Designing a minibinder against PhoU

The target is the phosphate-specific transport system accessory protein PhoU from Bacillota: MVSLNQLDQLMMELEQMGGEVKKAVRRSIDALVEKNSEIALEIINQDDLIDNHLIVIEDLITRFIAAKNPQGKELRSSLSVFKLARDLERVADYGTNIAEITLELKNQEYIKPLIHIPQLASLALNMLDVALRAFLDGNADLAEAVCRKDEEADNICDSIYKELTTNLTAQEDPNWVKQIIRLNMVARYLERIADHATNIGEETILLYTGKRVKY

The starting binder has 68 residues: MTETERQMEEVLGPELFAALMEVKDELARAIEEAAGDDPEEAENLAFVYRFLSRGILDLLRERRAAQQ

The predicted pose of the binder on its target:
């Protein structure tokens, strides 16, 4: 068994949190597509487990600072872990919000098959996964590649909003208004997840190159 | 109910108008509730509120054109 230093413990906790957040978001979209209320309830009920990672990370950073008085890159690394953990907590909140929308829509047929929402979800989750890997590996080039995918995410978002607008303006049945607005909320949450992945990439570039960028 | 809203109901019909106003009111209340505690979520809800508001205007425009 290998004893880990405190910065390594921080990195491992962040990686574990990232894995759980990615899983929660993936499951929330699958539940939406499949109209699976049991999975949606499970996601909502387990939200506190992800929040606990942020508490543990704060405690580890406090103990690291108190015990080692870290300087330079070690201090900046621990603060970057905290910033990323806050991004991940927001992403998890959006997964919970999507699960709540699944419950709100459970008794309705979808107007059309959900095509672009799963596509945006796959892109946003890939961006998140690769951004986190780039941070953990110190790979600023990979972080930049993730940030440049934001344009692709924006294009898919535009397609979703256009489709939902068309459905709303073509509506003769008022029962579909709620669904259209709730699906717009899902698209918005997925766009925010992609934004948070870009934030992680930007923090990675700043930490490992000293260059502050905004994409 | 304002005169503008009465005119909207006449153009859209009572059932569609009621559904649109119900969702609009829900969003407005959710924005207010989020504004103090979760400003990022308040911004998300405001975005969706504006999407609905534009959709209502488009519906009015389409229905008025059909009445010519």
């Amino acid at each position: 068994m290998v004893s880990l230093n405190q910065l390594d413990q921080l990195m491992m906790e962040l990686e574990q949190m990232g894995g759980e957040v990615k899983k929660a978001v993936r499951r929330s979209i699958d539940a939406l597509v499949e109209k699976n209320s049991e999975i949606a309830l499970e996601i909502i009920n387990q939200d506190d487990l992800i929040d606990n990672h942020l508490i543990v990370i704060e405690d580890l950073i406090t103990r690291f600072i108190a015990a080692k008085n870290p300087q330079g890159k070690e201090l900046r690394s621990s603060l970057s872990v905290f910033k990323l953990a806050r991004d991940l907590e927001r992403v998890a909140d959006y997964g919970t919000n999507i699960a709540e929308i699944t419950l709100e829509l459970k008794n309705q047929e979808y107007i059309k098959p959900l095509i672009h929402i799963p596509q945006l979800a796959s892109l946003a989750l890939n961006m998140l996964d690769v951004a986190l890997r780039a941070f953990l590996d110190g790979n600023a080039d990979l972080a930049e590649a993730v940030c440049r995918k934001d344009e692709e995410a924006d294009n898919i978002c535009d397609s979703i909003y256009k489709e939902l607008t068309t459905n709303l303006t073509a509506q003769e049945d008022p029962n579909w208004v709620k669904q259209i607005i709730r699906l717009n909320m899902v698209a918005r949450y997925l766009e925010r997840i992609a934004d948070h992945a870009t934030n992680i990439g930007e923090e990675t570039i700043l930490l490992y190159t000293g260059k502050r960028v905004k994409y | 109910m304002t005169e503008t809203e009465r005119q909207m109901e006449e153009v859209l019909g009572p059932e569609l108008f009621a559904a649109l106003m119900e969702v609009k009111d829900e969003l407005a209340r959710a924005i207010e509730e989020a504004a103090g505690d979760d400003p990022e979520e308040a911004e998300n809800l405001a975005f969706v509120y504006r999407f609905l508001s534009r959709g209502i205007l488009d519906l009015l425009r389409e229905r008025r054109a059909a009445q010519q």

The site is mostly helical. One part is polar and rich in arginine (R90, Y94, R188, Y189, R192, H196) and faces the start of binder helix 3. The other is more hydrophobic (L164, P174, V177, I180, I181, M185) and meets helices 2 and 3. Below, residues numbered 90 or higher are the target's, and the rest are the binder's.

All structures here are models, and every binding outcome is a prediction drawn from them rather than a measurement. Each candidate is made from, and compared with, the template: the best design so far.

1. The R63K variant is predicted to bind about as well as the starting template. R63, on helix 3, only grazes Q171, and lysine finds no lasting partner, so little seems to be at stake. The template stands.

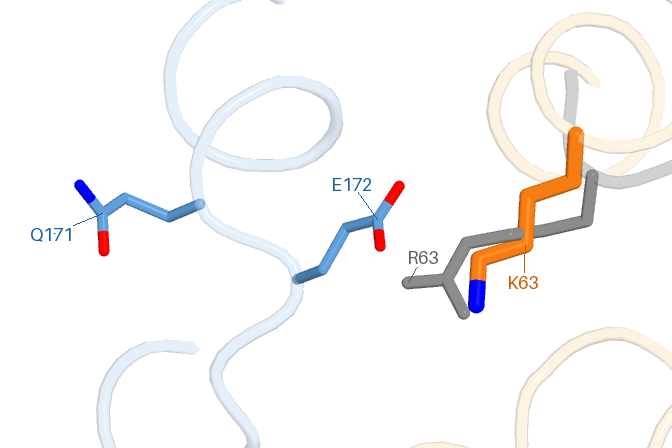
R63K near target Q171 and E172, with the old side chain gray, the new one orange and target residues blue. Here and below, any dashes link polar atoms that lie close in one sampled model; only those that persist from model to model count as bonds in the text.

2. With E26V/L59W introduced, predicted affinity falls. On helix 2, valine gives up the salt bridge from E26 to R182. On helix 3, L59 lay against T169, whereas tryptophan contacts L168, T169 and V177 and hydrogen-bonds to the target backbone. L20 and V23 lose V177. Either the missing charge or the added bulk could be responsible, and neither mutation is kept.

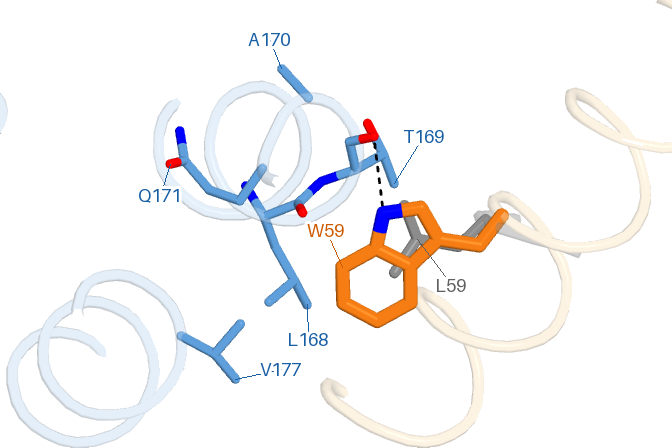
L59W beside target L168, T169 and V177.

3. Relative to the template, E40L/V48Y makes the modelled interaction weaker. E40 forms salt bridges with R90 and R192 and hydrogen bonds with Y94 and H196; leucine merely rests against R90. Y48 extends beyond valine's partner, M185, to L164, N184 and R188, but this apparently cannot offset the lost polar network. Both are dropped.

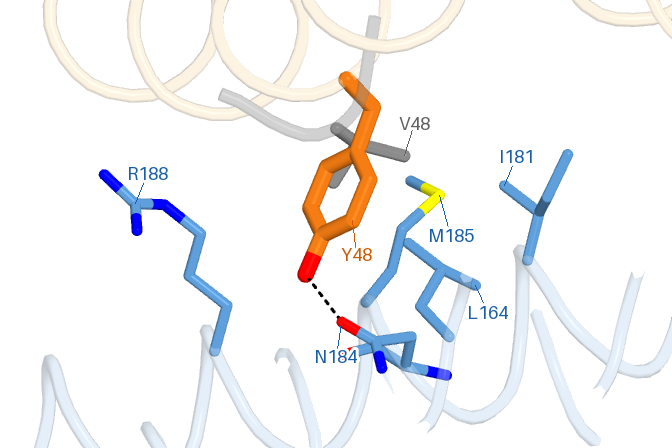
V48Y among target L164, N184, M185 and R188.

4. There is reason to expect that N44E makes binding much weaker. N44 hydrogen-bonds to Y94, R188 and R192 and lies against Y189. Glutamate might seem suited to arginines, but it is longer and cannot donate a hydrogen bond. The model yields no reliable placement for this binder, so the cause is uncertain. N44 stays.

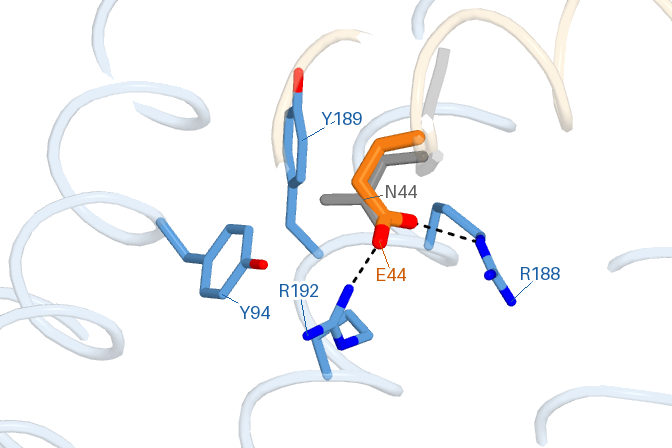
N44E with target Y94, R188, Y189 and R192.

5. The sequence containing A19L/E41K is predicted to bind far more loosely. In the template, A19 sits against P174 and E41 hydrogen-bonds to Y189. The variant has no trustworthy bound structure to inspect. Lysine near the arginines could be repelled, or leucine could crowd helix 2. Neither is kept.

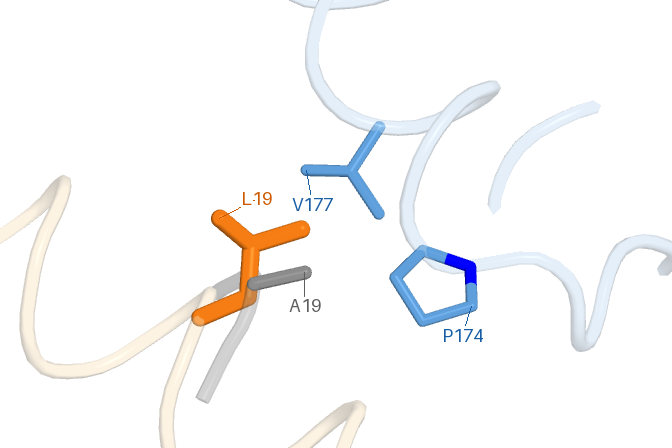
A19L near target P174 and V177.

6. The R63M variant probably binds about as well as the template. Methionine loses the faint contact with Q171 and makes no stable replacement. Together with candidate 1, this suggests that charge matters little here. R63 remains.

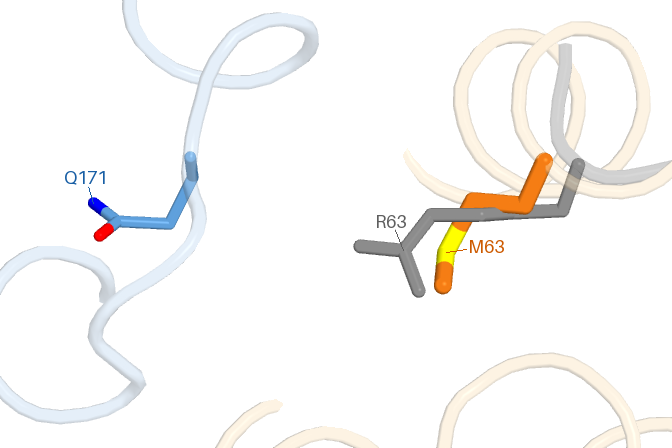
R63M near target Q171.

7. With A19L/E41S introduced, computed affinity drops sharply. Leucine reaches V177 as well as P174, while V23 loses V177. The short serine only brushes R90, abandoning the hydrogen bond to Y189, and N44 also loses that ring. As in candidate 5, the effects of positions 19 and 41 cannot be separated. The template is unchanged.

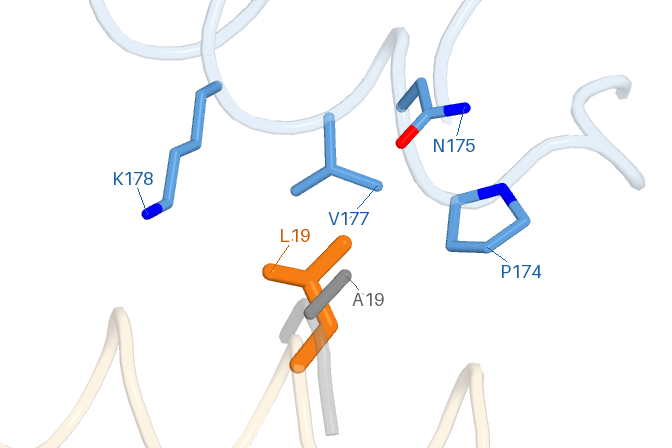
A19L beside target P174, V177 and K178.

8. Relative to the template, N44T makes the predicted interaction far weaker. Threonine still contacts R188 and Y189 and bonds to R192, but the hydrogen bonds to Y94 and R188 disappear. Since glutamate also fares poorly, this position seems to need asparagine's particular reach and amide group. N44 is retained.

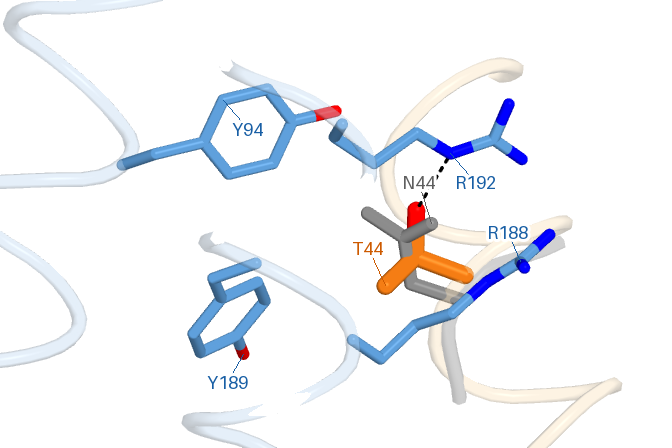
N44T with target Y94, R188, Y189 and R192.

9. There is reason to expect that L59A makes binding stronger. Leucine lay against T169, which alanine scarcely reaches, so the contacts do not explain the gain. Perhaps a smaller side chain lets helix 3 settle more comfortably. L59A joins the template.

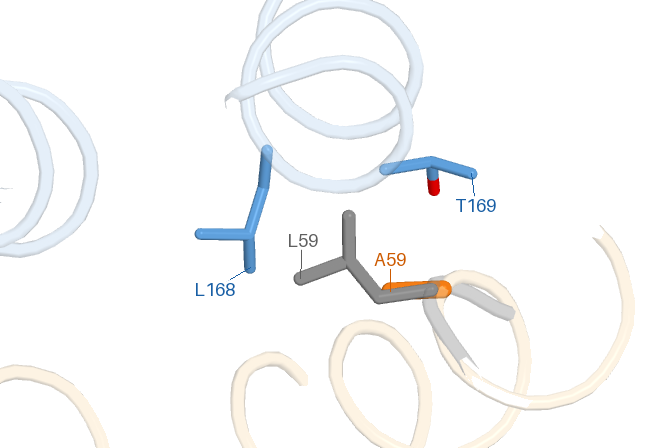
L59A beside target L168 and T169.

10. The sequence containing F47Y is expected to bind much more loosely. F47, on helix 3, lies against Y161 and R188; tyrosine keeps only R188, and its hydroxyl gains no target hydrogen bond. Farther along, F51 loses L168, and D58 and E62 lose T169, suggesting that the extra hydroxyl shifts the helix. F47 stays.

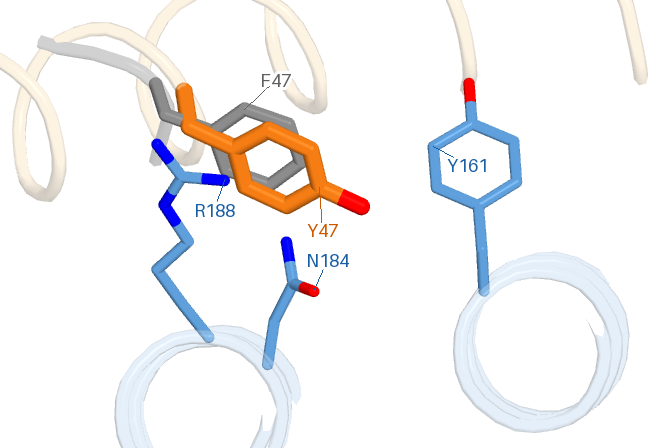
F47Y with target Y161, N184 and R188.

11. The V48W/A59Q variant is predicted to bind about as well as the template. Tryptophan spreads from M185 onto Y161, L164, N184 and R188. Glutamine trades a marginal contact with T169 for hydrogen bonds to T165 and the backbone of Y161. However, N44 loses R188 and F51 loses T165, so gains and losses may cancel. The pair is not adopted.

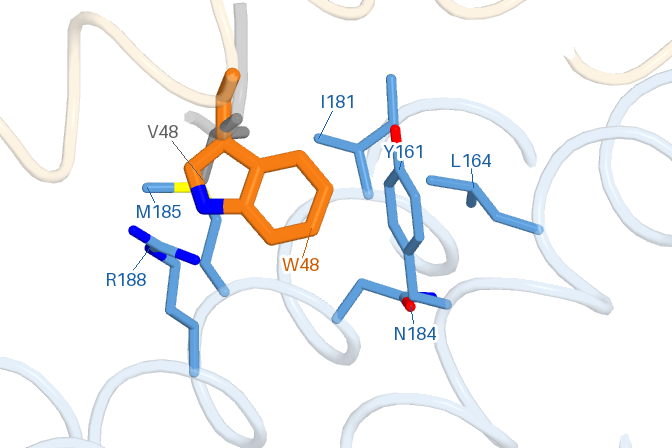
V48W among target Y161, L164, N184, M185 and R188.

12. With V23Q/E41Q introduced, predicted affinity rises. On helix 2, glutamine keeps valine's contact with I181, adds K178 and hydrogen-bonds to R182, a plausible fit where hydrophobic surface meets charged residues. Q41 preserves glutamate's contact and hydrogen bond with Y189. The new contacts point to Q23, but this candidate does not isolate it. Both mutations enter the template.

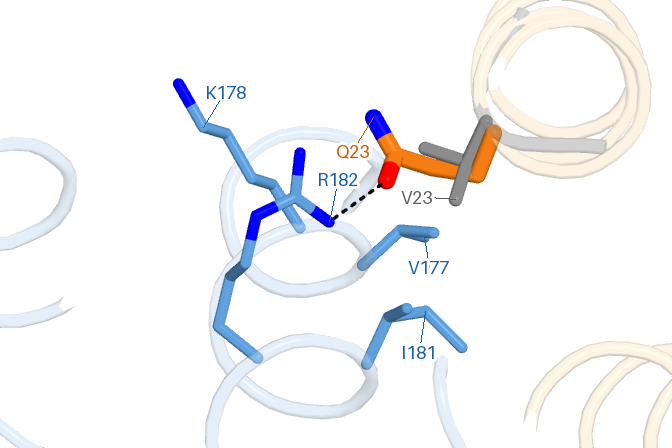
V23Q beside target K178, I181 and R182.

13. Relative to the template, E40F/E43D makes the modelled interaction much weaker. Phenylalanine touches R90 but cannot reproduce E40's salt bridge or its hydrogen bonds to Y94 and H196. D38, in the preceding loop, also loses its salt bridge to R90. D43 keeps glutamate's pairing with R192 and adds R188, so position 40 is the likelier cause. Both are discarded.

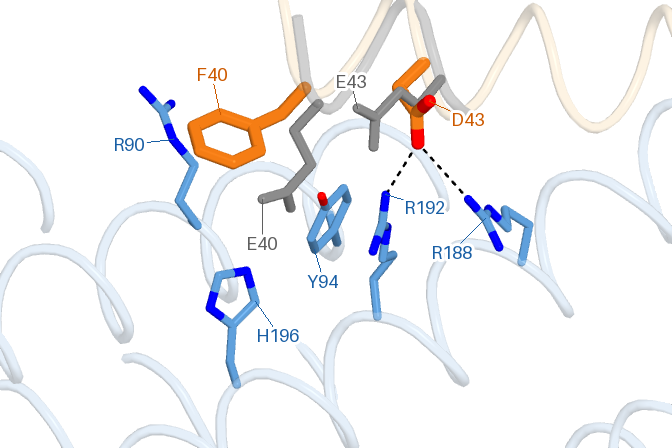
E40F/E43D with target R90, Y94, R188, R192 and H196.

14. There is reason to expect that E43D/F51L leaves binding about the same. D43 again pairs with R188 and R192, and its tolerance here strengthens the case against E40F. F51 contacts L164, T165, L168, I180, I181 and N184, whereas leucine reaches only Y161. The contacts do not clearly explain why this costs so little. The template stands.

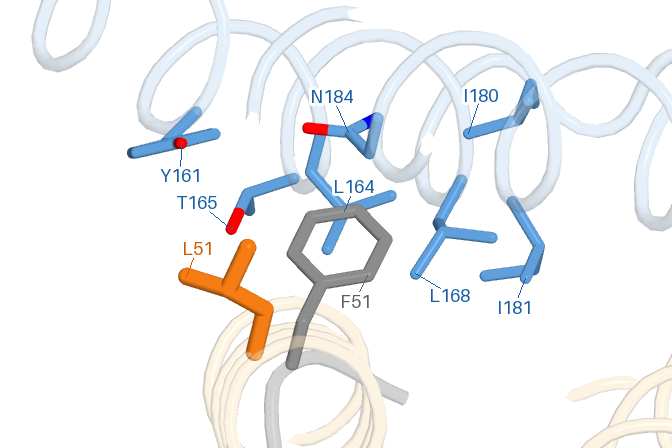
F51L among target Y161, L164, L168, I180 and I181.

15. The sequence containing A30G/F51L binds with much the same predicted tightness. Position 30, on helix 2, has no persistent target contact as alanine or glycine. L51 meets Y161 and L164, again covering less than phenylalanine. Leucine thus appears tolerated without help from D43, but neither mutation is carried forward.

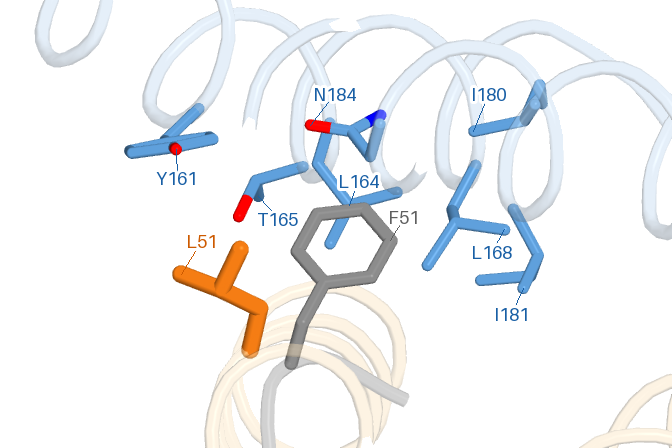
F51L with target Y161, L164, T165 and N184.

16. The E15R/Q23V variant is predicted to bind far worse. Position 15 only skims P174 with either side chain. Restoring valine at 23 keeps I181 and adds V177, but forfeits K178 and the hydrogen bond to R182. This supports a role for Q23, although the charge reversal at 15 may also contribute. The template keeps E15 and Q23.

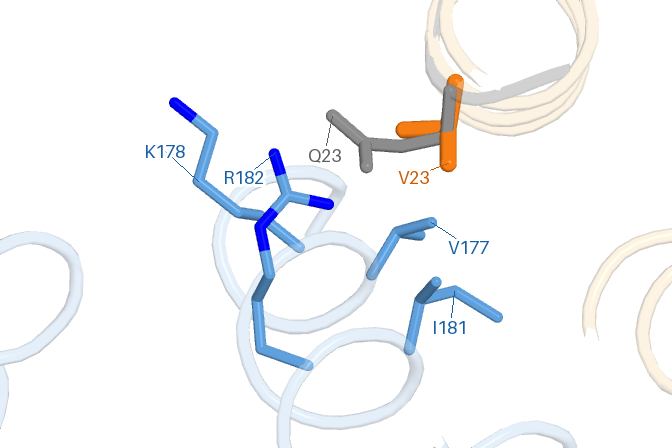
Q23V beside target V177, K178, I181 and R182.

17. With L20M/D58E introduced, computed affinity holds roughly steady. Methionine takes over leucine's hydrophobic contact with V177, and glutamate meets T169 as aspartate did. Both preserve the chemistry and the partner, which probably explains the result. Neither is adopted.

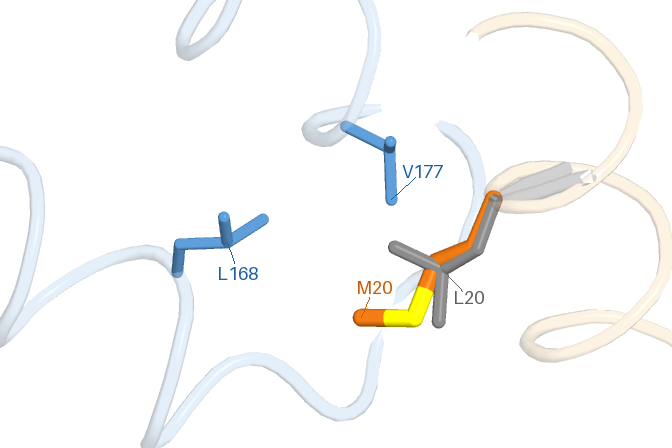
L20M near target L168 and V177.

18. Relative to the template, Q41Y makes the predicted interaction far weaker. The bulky ring makes only glancing contact with N97 and Y189 and loses glutamine's hydrogen bond to Y189. E40 gains a salt bridge to R192, but those from D38 to R90 and E43 to R192 vanish, suggesting a disturbed polar network. Q41 stays.

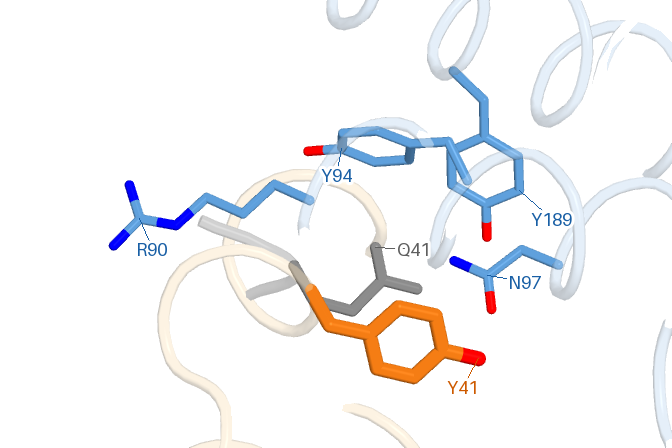
Q41Y with target R90, Y94, N97 and Y189.

The best design overall is candidate 12, carrying V23Q/E41Q/L59A. Its modelled interface is confident, and it is predicted to bind more strongly than the start: MTETERQMEEVLGPELFAALMEQKDELARAIEEAAGDDPEQAENLAFVYRFLSRGILDALRERRAAQQ

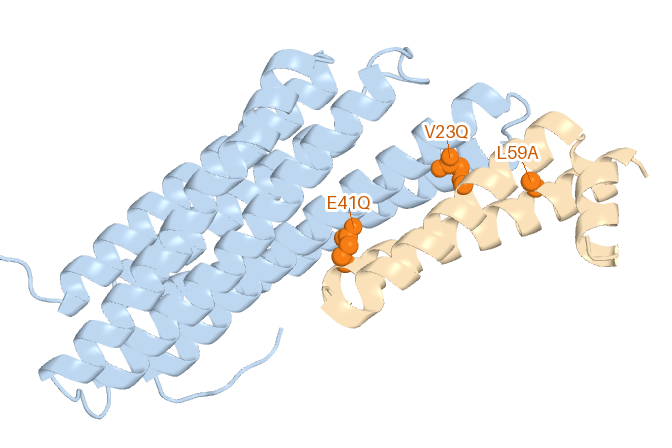
The final complex, with the target pale blue, the binder pale orange and side chains that differ from the start as orange spheres.

The predictions favor a closely fitted polar face at the start of helix 3: glutamate at 40 for R90, Y94 and H196, asparagine at 44 for Y94, R188 and R192, and glutamine or glutamate at 41 for Y189. Acidic residues at 38, 43 and 26 pair with R90, R192 and R182, respectively. Beside this face, the models favor phenylalanine at 47, probably glutamine at 23 to reach R182, and alanine over leucine at 59. Hydrophobic residues at 20, 48 and 51 cover the nonpolar surface and appear more forgiving, as does position 63.

The predictions argue against replacing N44, adding a hydroxyl at 47, making 40 hydrophobic, or losing the hydrogen bond from 41 to Y189. Leucine at 19 remains suspect, though never tested alone. No candidate with a larger aromatic residue at 48 or 59 improves predicted binding, despite the extra contacts.